Nanobody replacements against a zinc ribbon protein

The target is a zinc ribbon domain-containing protein from an unclassified Micromonospora, possibly just one domain of it: MRRVPVNHPHWTLLGLVRCGYCGRTLLPEQAPGGPRAYACGPRCGRTWVDALTLEAMAVRTALAAIPALAIPTDRREAAALVAEMFRLVVVHDDQTDVVFVGYAN

The starting binder is a nanobody: QVQLAETGGGLVQPGGARTLSCAASESGSSSIITGWYRQAPGKPRELVAEILRNDTPYYGDSLKGRFTISRDNAANTVNLQMNNLAPEDTALYYCNAAIKSGGIYLEYWGQGTQVTVSS

Modelled complex:
């Protein structure tokens, strides 16, 4: 039975972000009053990734791939779009080396 | 279209060893992540191991220590060395890879190779 993460409108890439250095899934973190982030575990040492920036890249990439798609109007629609379009997102240093992996067929 | 080919499956006695190999149909293709998954009868498919472009391995939680994933650049394969096999390791083993094809990365699955551990 496939378990799909419950809708998490704050983190549209929940469960999809993988570290390009250690392979772990980056998890949501936010210091009080701070920006939302996807962060790797303490043993990796990579810097966290700004969630707003990465999430915007994901939506833009999906819309560029299929121009007829409707622009999502909120984070829930964005999360659904991204989950349908991408199997995972691999991030390296900061946000200059980001790979979006789609589904074949 | 990229196709993944698994080899190395078969029947093995408990305590034995086996190496599975995964090759992409397009030699020299760029893979960001290549991995091995398995599915035993009546169970969900589970991650066994992945290898990143930088050759860093990542193992499923329950499988570390007996299994080793590695890249063979001369053969252009990603290999899963399985040691001390037990009946619980009986499963269909699938290769999975995210490969750049025509300027974009896409996820591909192999057809699977059966490993059967019998007493």

The site on the target includes strand residues R18, R87, V90 and V99 to Y103, a loop from G20 to G23, and a neighboring helix. The binder's CDR2 meets the loop, its CDR3 runs alongside the strand around V101, and its CDR1 covers V90. Residues are numbered sequentially along each chain, not by an antibody scheme.

Every structure and change in binding here comes from a computer model, and none is measured. Each round alters the baseline, the best design up to that point.

Round 1. Problem: The binder's Y58 rests against target G23 and R24. What does Y58N do? Solution: Predicted affinity increases, and Y58N enters the baseline. N58 hydrogen-bonds to the backbone of target C22, so a short polar group probably suits this loop better than a ring. Farther away, binder I104 and Y105 gain contacts with target F100.

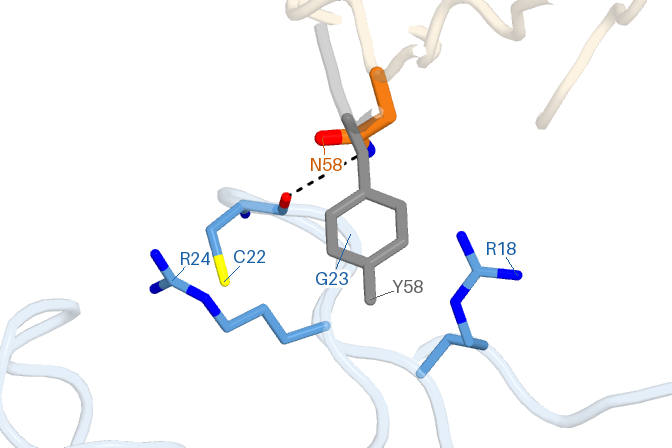
Y58N near target C22, G23 and R24, with the old side chain gray, the new one orange and target residues blue. Dashes in these pictures mark polar contacts in a single prediction; the text counts only contacts that most of the models share.

Round 2. Problem: G103 in CDR3 has no lasting contact with the target. How does G103I fare? Solution: It scores above the baseline and is kept. I103 reaches A64 and A65 on the target helix, likely burying nonpolar surface that glycine leaves open. Binder I32 and R53 also settle against target H92.

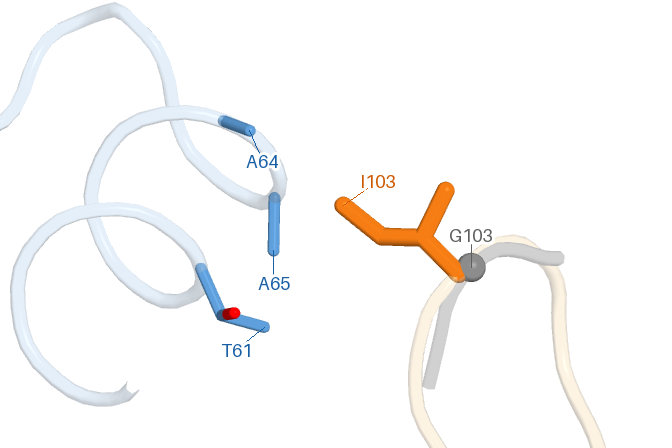
G103I beside target T61, A64 and A65.

Round 3. Problem: Binder E107 packs against target R87, forms a salt bridge with it, and makes backbone hydrogen bonds to target G102 and A104. What follows from E107L? Solution: Predicted affinity is essentially unchanged, and E107 stays. Of those contacts, leucine keeps only the G102 bond. The salt bridge appears dispensable, perhaps because water competes for both charges.

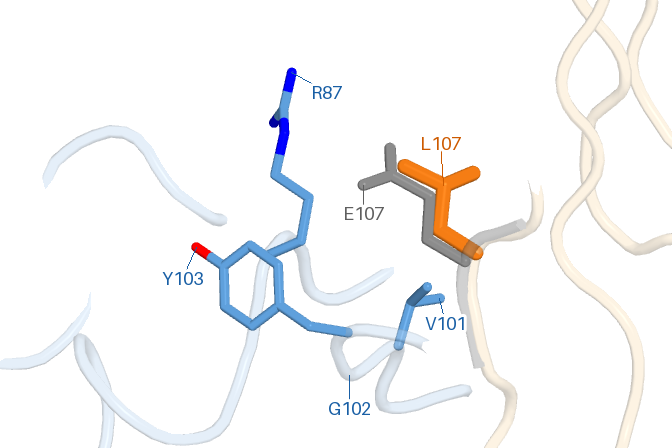
E107L with target R87, V101 and G102.

Round 4. Problem: Binder I104 lies against target F100, while E107 pairs with target R87. What happens with I104H+E107V? Solution: The pair ranks far worse. H104 finds no stable partner, and V107 still touches R87 but lacks the salt bridge and the bond to target A104. Since round 3 tolerates losing that charge, suspicion falls on histidine, though neither replacement is tested alone.

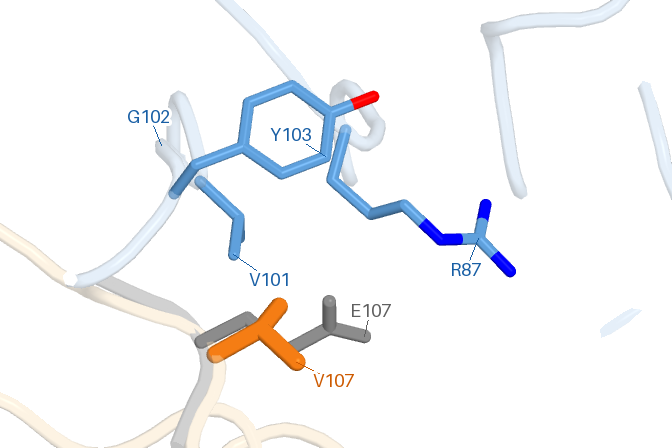
E107V with target R87, G102 and Y103.

Round 5. Problem: Binder L52 nestles against target Y21, C22 and G23. What is the effect of L52F? Solution: Predicted affinity decreases. The ring contacts target G20, G23 and V90, while binder I32 and R53 lose target H92. A bulkier residue seems to shift how the nearby loops sit.

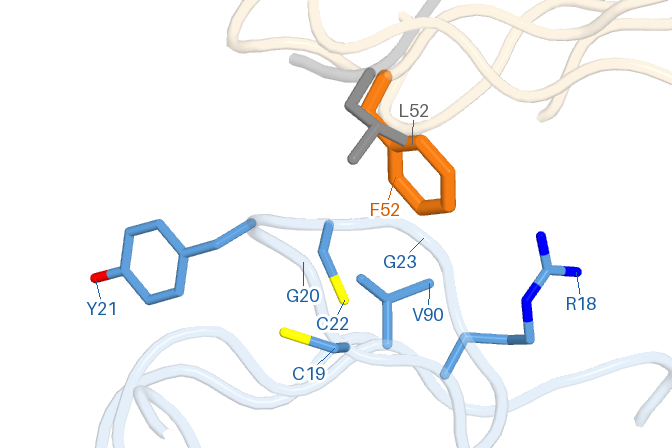
L52F among target G20, Y21, C22, G23 and V90.

Round 6. Problem: Binder R53 packs on and hydrogen-bonds to target H92 and forms a salt bridge with target D97, while N58 bonds to the target's C22 backbone. Where does R53Q+N58M rank? Solution: It ranks worse than the baseline. Q53 only grazes H92, and M58 leans on target G23 without the hydrogen bond. Either loss of polar contacts could be responsible.

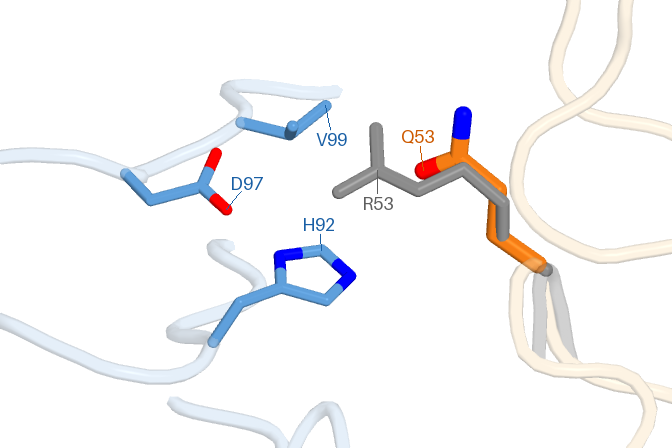
R53Q near target H92, D97 and V99.

Round 7. Problem: Binder N54 hydrogen-bonds to the backbone of target Y21. N54Q adds one methylene, so what results? Solution: Predicted affinity decreases sharply. Q54 holds no contact, binder L52 loses target C22 and G23, and binder I32 loses target V90. The longer side chain probably fits poorly so close to the loop.

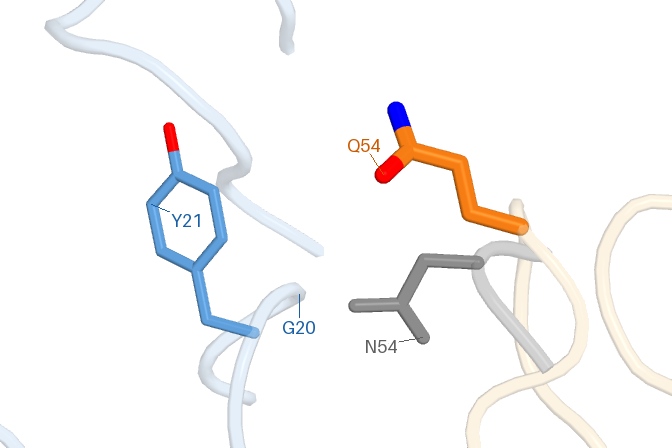
N54Q beside target G20 and Y21.

Round 8. Problem: The binder still has E107 facing target R87, with its backbone bonded to the target strand. How does E107W compare? Solution: It scores below the baseline. Tryptophan spreads over target R87, L88 and V101, but the salt bridge and both backbone bonds disappear. Its bulk may pry the paired strands apart.

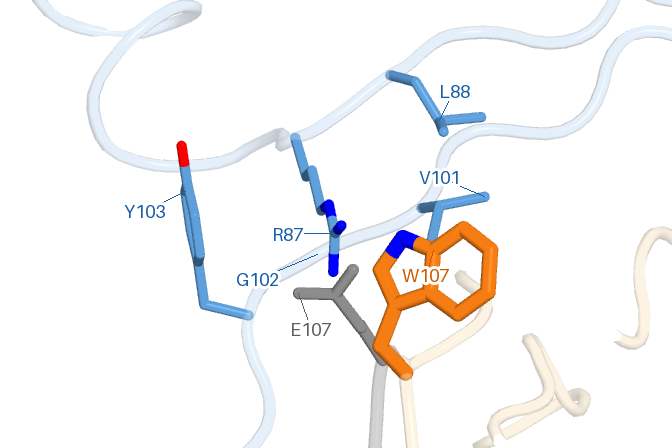
E107W with target R87, L88 and V101.

Round 9. Problem: Binder I104 touches target F100, and Y105 covers target V99 and V101 while making backbone bonds to F100 and G102. What comes of I104M+Y105I? Solution: The combination is computed to be strongly unfavorable. M104 contacts target A65 instead, I105 loses the F100 bond, and binder I103 leaves the helix. CDR3 seems to be reseated, but the blame cannot be divided.

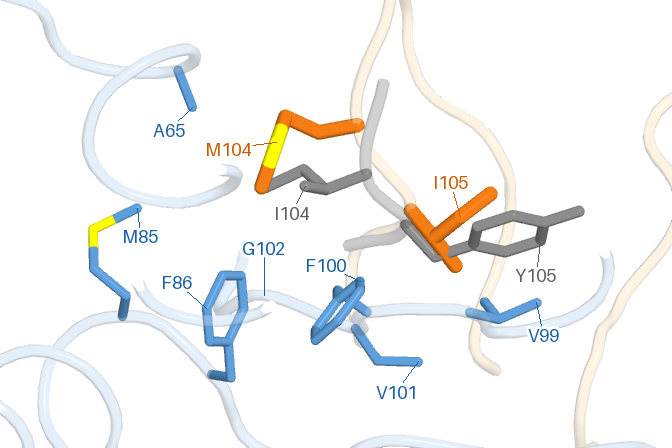
I104M+Y105I near target A65, V99, F100 and V101.

Round 10. Problem: Binder N96 makes no regular target contact, and L106 lies against target G102 and A104. What about N96P+L106F? Solution: This design ranks far worse. The model cannot place it reliably, so there are no new contacts to interpret. Proline might distort the base of CDR3, or phenylalanine might crowd the strand.

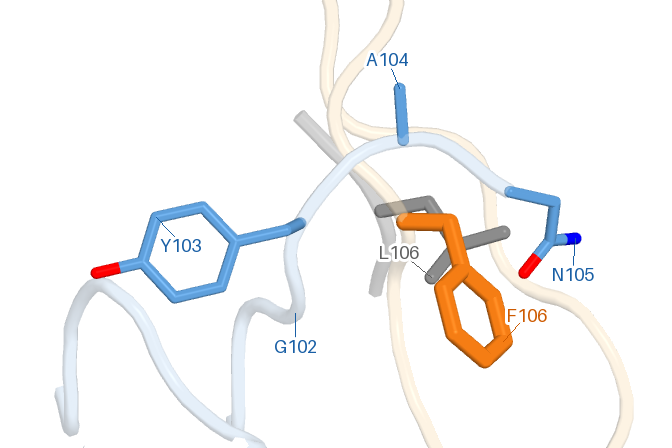
L106F near target G102, Y103 and A104.

Round 11. Problem: Binder R53 engages both H92 and D97 on the target. What does R53Y do by itself? Solution: Predicted affinity decreases steeply. Tyrosine still packs on H92, but the hydrogen bond and salt bridge are gone, and binder I32 and L52 lose contacts too. Together with round 6, this suggests that the site favors arginine's charge and reach.

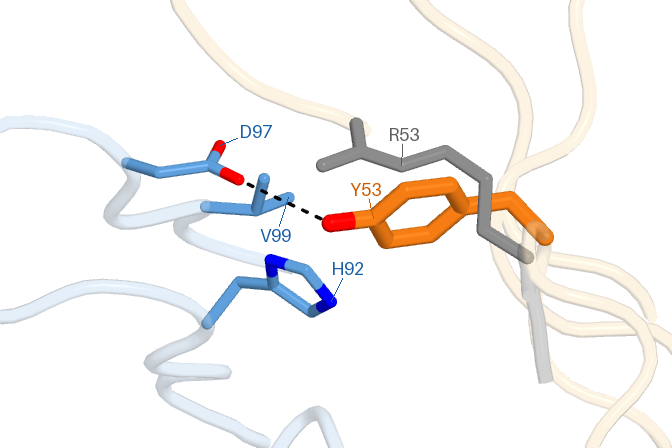
R53Y with target H92, D97 and V99.

Round 12. Problem: Binder N54 retains its bond to the target's Y21 backbone. How is N54H judged? Solution: It scores far below the baseline. Histidine packs on Y21 without that bond, and binder T56 loses its own bond to Y21. As with glutamine, a larger side chain appears to unsettle CDR2.

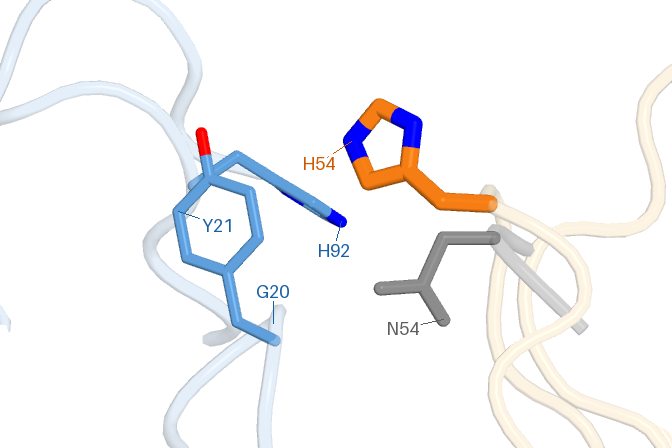
N54H near target G20, Y21 and H92.

Round 13. Problem: Binder L106 packs against target G102 and A104. What changes with L106R? Solution: The design ranks about level, so L106 remains. Arginine hydrogen-bonds to the backbone of target Y103, while binder I103 loses target A65 and binder Y108 loses target A104. The gains and losses may simply cancel.

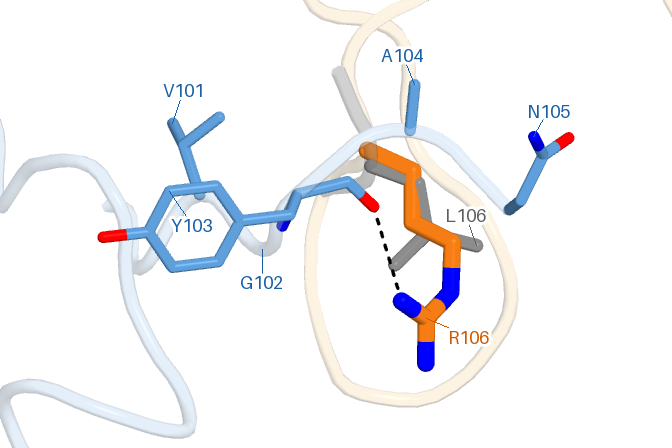
L106R beside target G102, Y103 and A104.

Round 14. Problem: Binder N58 bonds to the target's C22 backbone, and Y105 sits over target V99 and V101. What is the verdict on N58D+Y105L? Solution: The pair is computed to be highly unfavorable, and no trustworthy pose emerges. Aspartate lacks asparagine's side-chain hydrogen-bond donor and leucine lacks tyrosine's ring, but either explanation is conjecture.

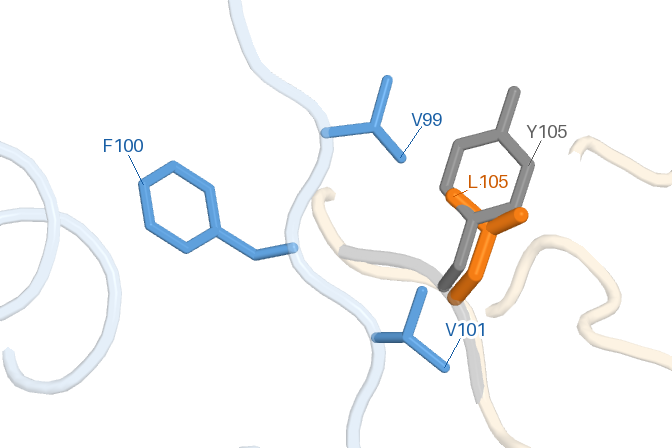
Y105L near target V99, F100 and V101.

Round 15. Problem: Binder N54 bonds to the backbone of target Y21, whereas P57 has no persistent target contact. How does N54V+P57K turn out? Solution: Predicted affinity increases, and both replacements join the baseline. V54 packs on Y21, and binder T56 gains packing on target Y21 and C22, though binder L52 and R53 each give up a packing contact. K57 stays off the target. Compact valine may fit where larger residues do not, or removing proline may relax CDR2; the two effects are not separated.

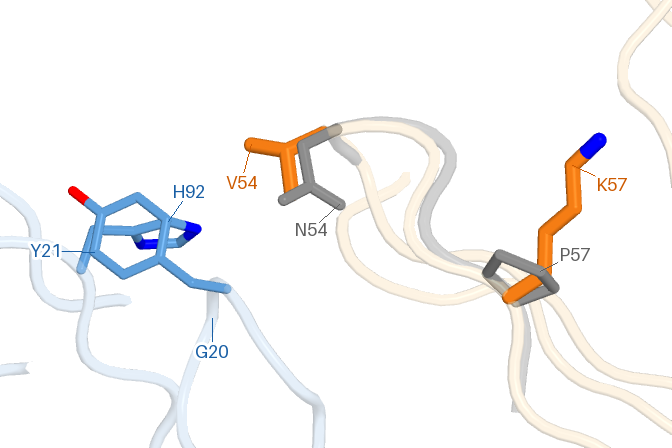
N54V+P57K with target G20, Y21 and H92.

Round 16. Problem: Binder Y105 covers target V99 and V101 and makes backbone bonds to target F100 and G102. What does Y105T bring? Solution: It ranks far worse. Threonine keeps all those contacts, yet binder I103 loses target A65 and binder I104 loses F100. The large ring may bury more surface and brace its neighbors, which would also fit rounds 9 and 14.

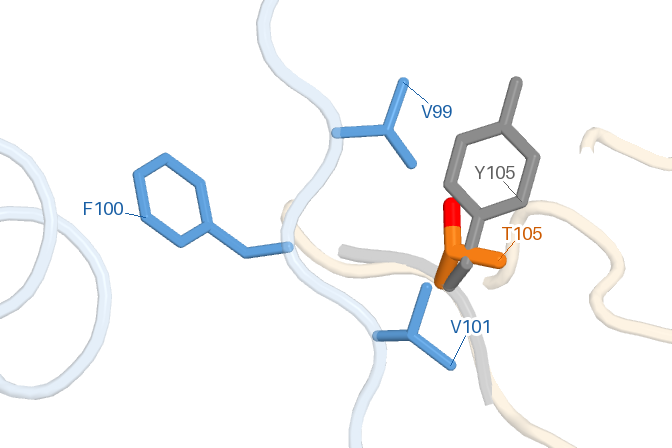
Y105T over target V99, F100 and V101.

Round 17. Problem: Binder E107 still forms its salt bridge with target R87. What follows from E107R? Solution: Predicted affinity decreases greatly. R107 packs on target R87 and V101, bringing two positive charges together, and loses the backbone bond to target A104. Repulsion is the likely cost, since neutral leucine is tolerated in round 3.

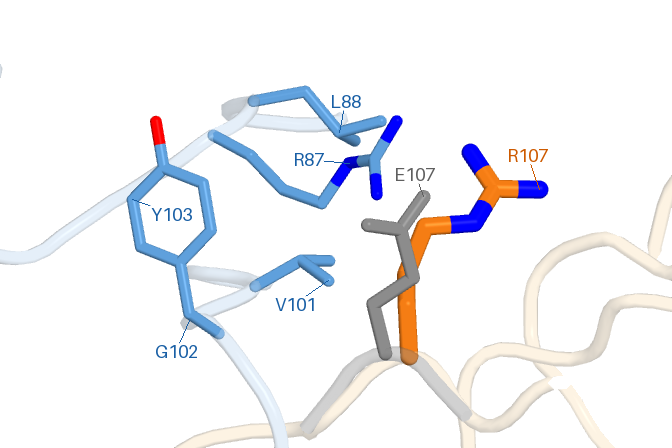
E107R with target R87, V101 and G102.

Round 18. Problem: Binder I32 touches target V90 and V99, and L52 now rests on target C22. Where does I32L+L52H land? Solution: It scores far below the baseline. L32 keeps both valines, while H52 leaves C22 and merely brushes target R18. That points toward a poor fit for another ring at position 52, although L32 may contribute.

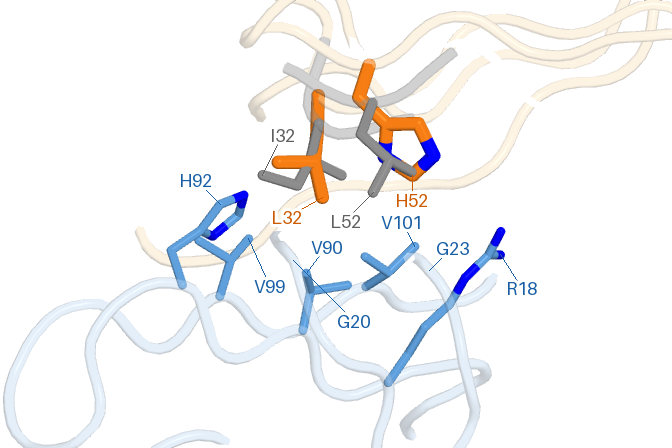
I32L+L52H near target R18, G23, V90 and V99.

Round 19. Problem: Binder I32 contacts target V90 and V99, and A98 contacts target V101. What is the result of I32L+A98L? Solution: The pair is computed to be unfavorable and is not kept. Both leucines retain those partners, but contacts elsewhere lapse, including binder E107's backbone bond to target G102. Altered shape or added bulk may nudge the binder aside, and neither replacement can be singled out.

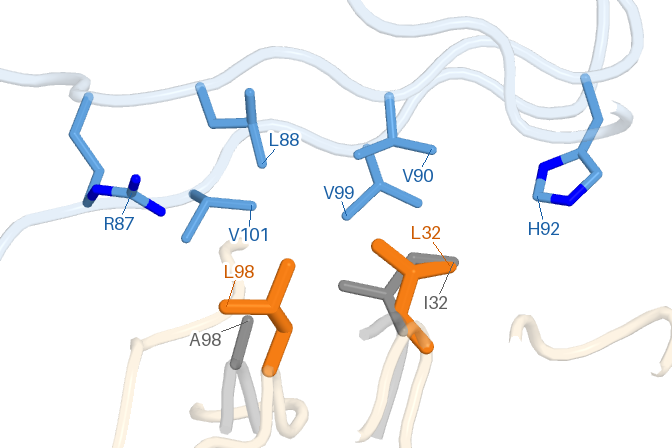
I32L+A98L near target V90, V99 and V101.

The best design is the baseline from round 15, carrying N54V+P57K+Y58N+G103I. It ranks far better than the start, and its interface is predicted with confidence: QVQLAETGGGLVQPGGARTLSCAASESGSSSIITGWYRQAPGKPRELVAEILRVDTKNYGDSLKGRFTISRDNAANTVNLQMNNLAPEDTALYYCNAAIKSGIIYLEYWGQGTQVTVSS

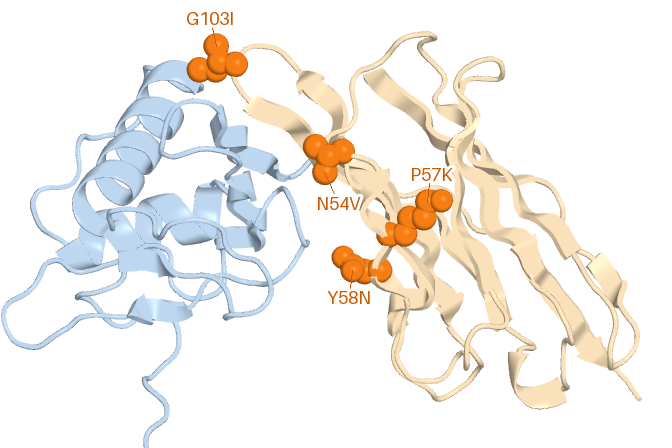
The final complex, with the target pale blue, the binder pale orange and side chains that differ from the start as orange spheres.

The predictions favor a CDR3 that pairs backbone to backbone with target F100, G102 and A104. Along it, the binder does best with tyrosine at 105 over the target's valines, and isoleucines at 103 and 104 against the target helix and F100. Binder position 106 accepts leucine or arginine. Position 107 accepts glutamate or leucine, but tryptophan and especially arginine are disfavored opposite target R87.

At the target's G20 to G23 loop, the model prefers modestly sized binder residues: L52, V54 (tested only with K57), and T56 and N58 for backbone hydrogen bonds. Binder R53 is favored opposite target D97, and I32 and A98 are best left on the target's valines. The main things to avoid are rings at binder positions 52 to 54, a longer side chain at 54 and a smaller one at 105.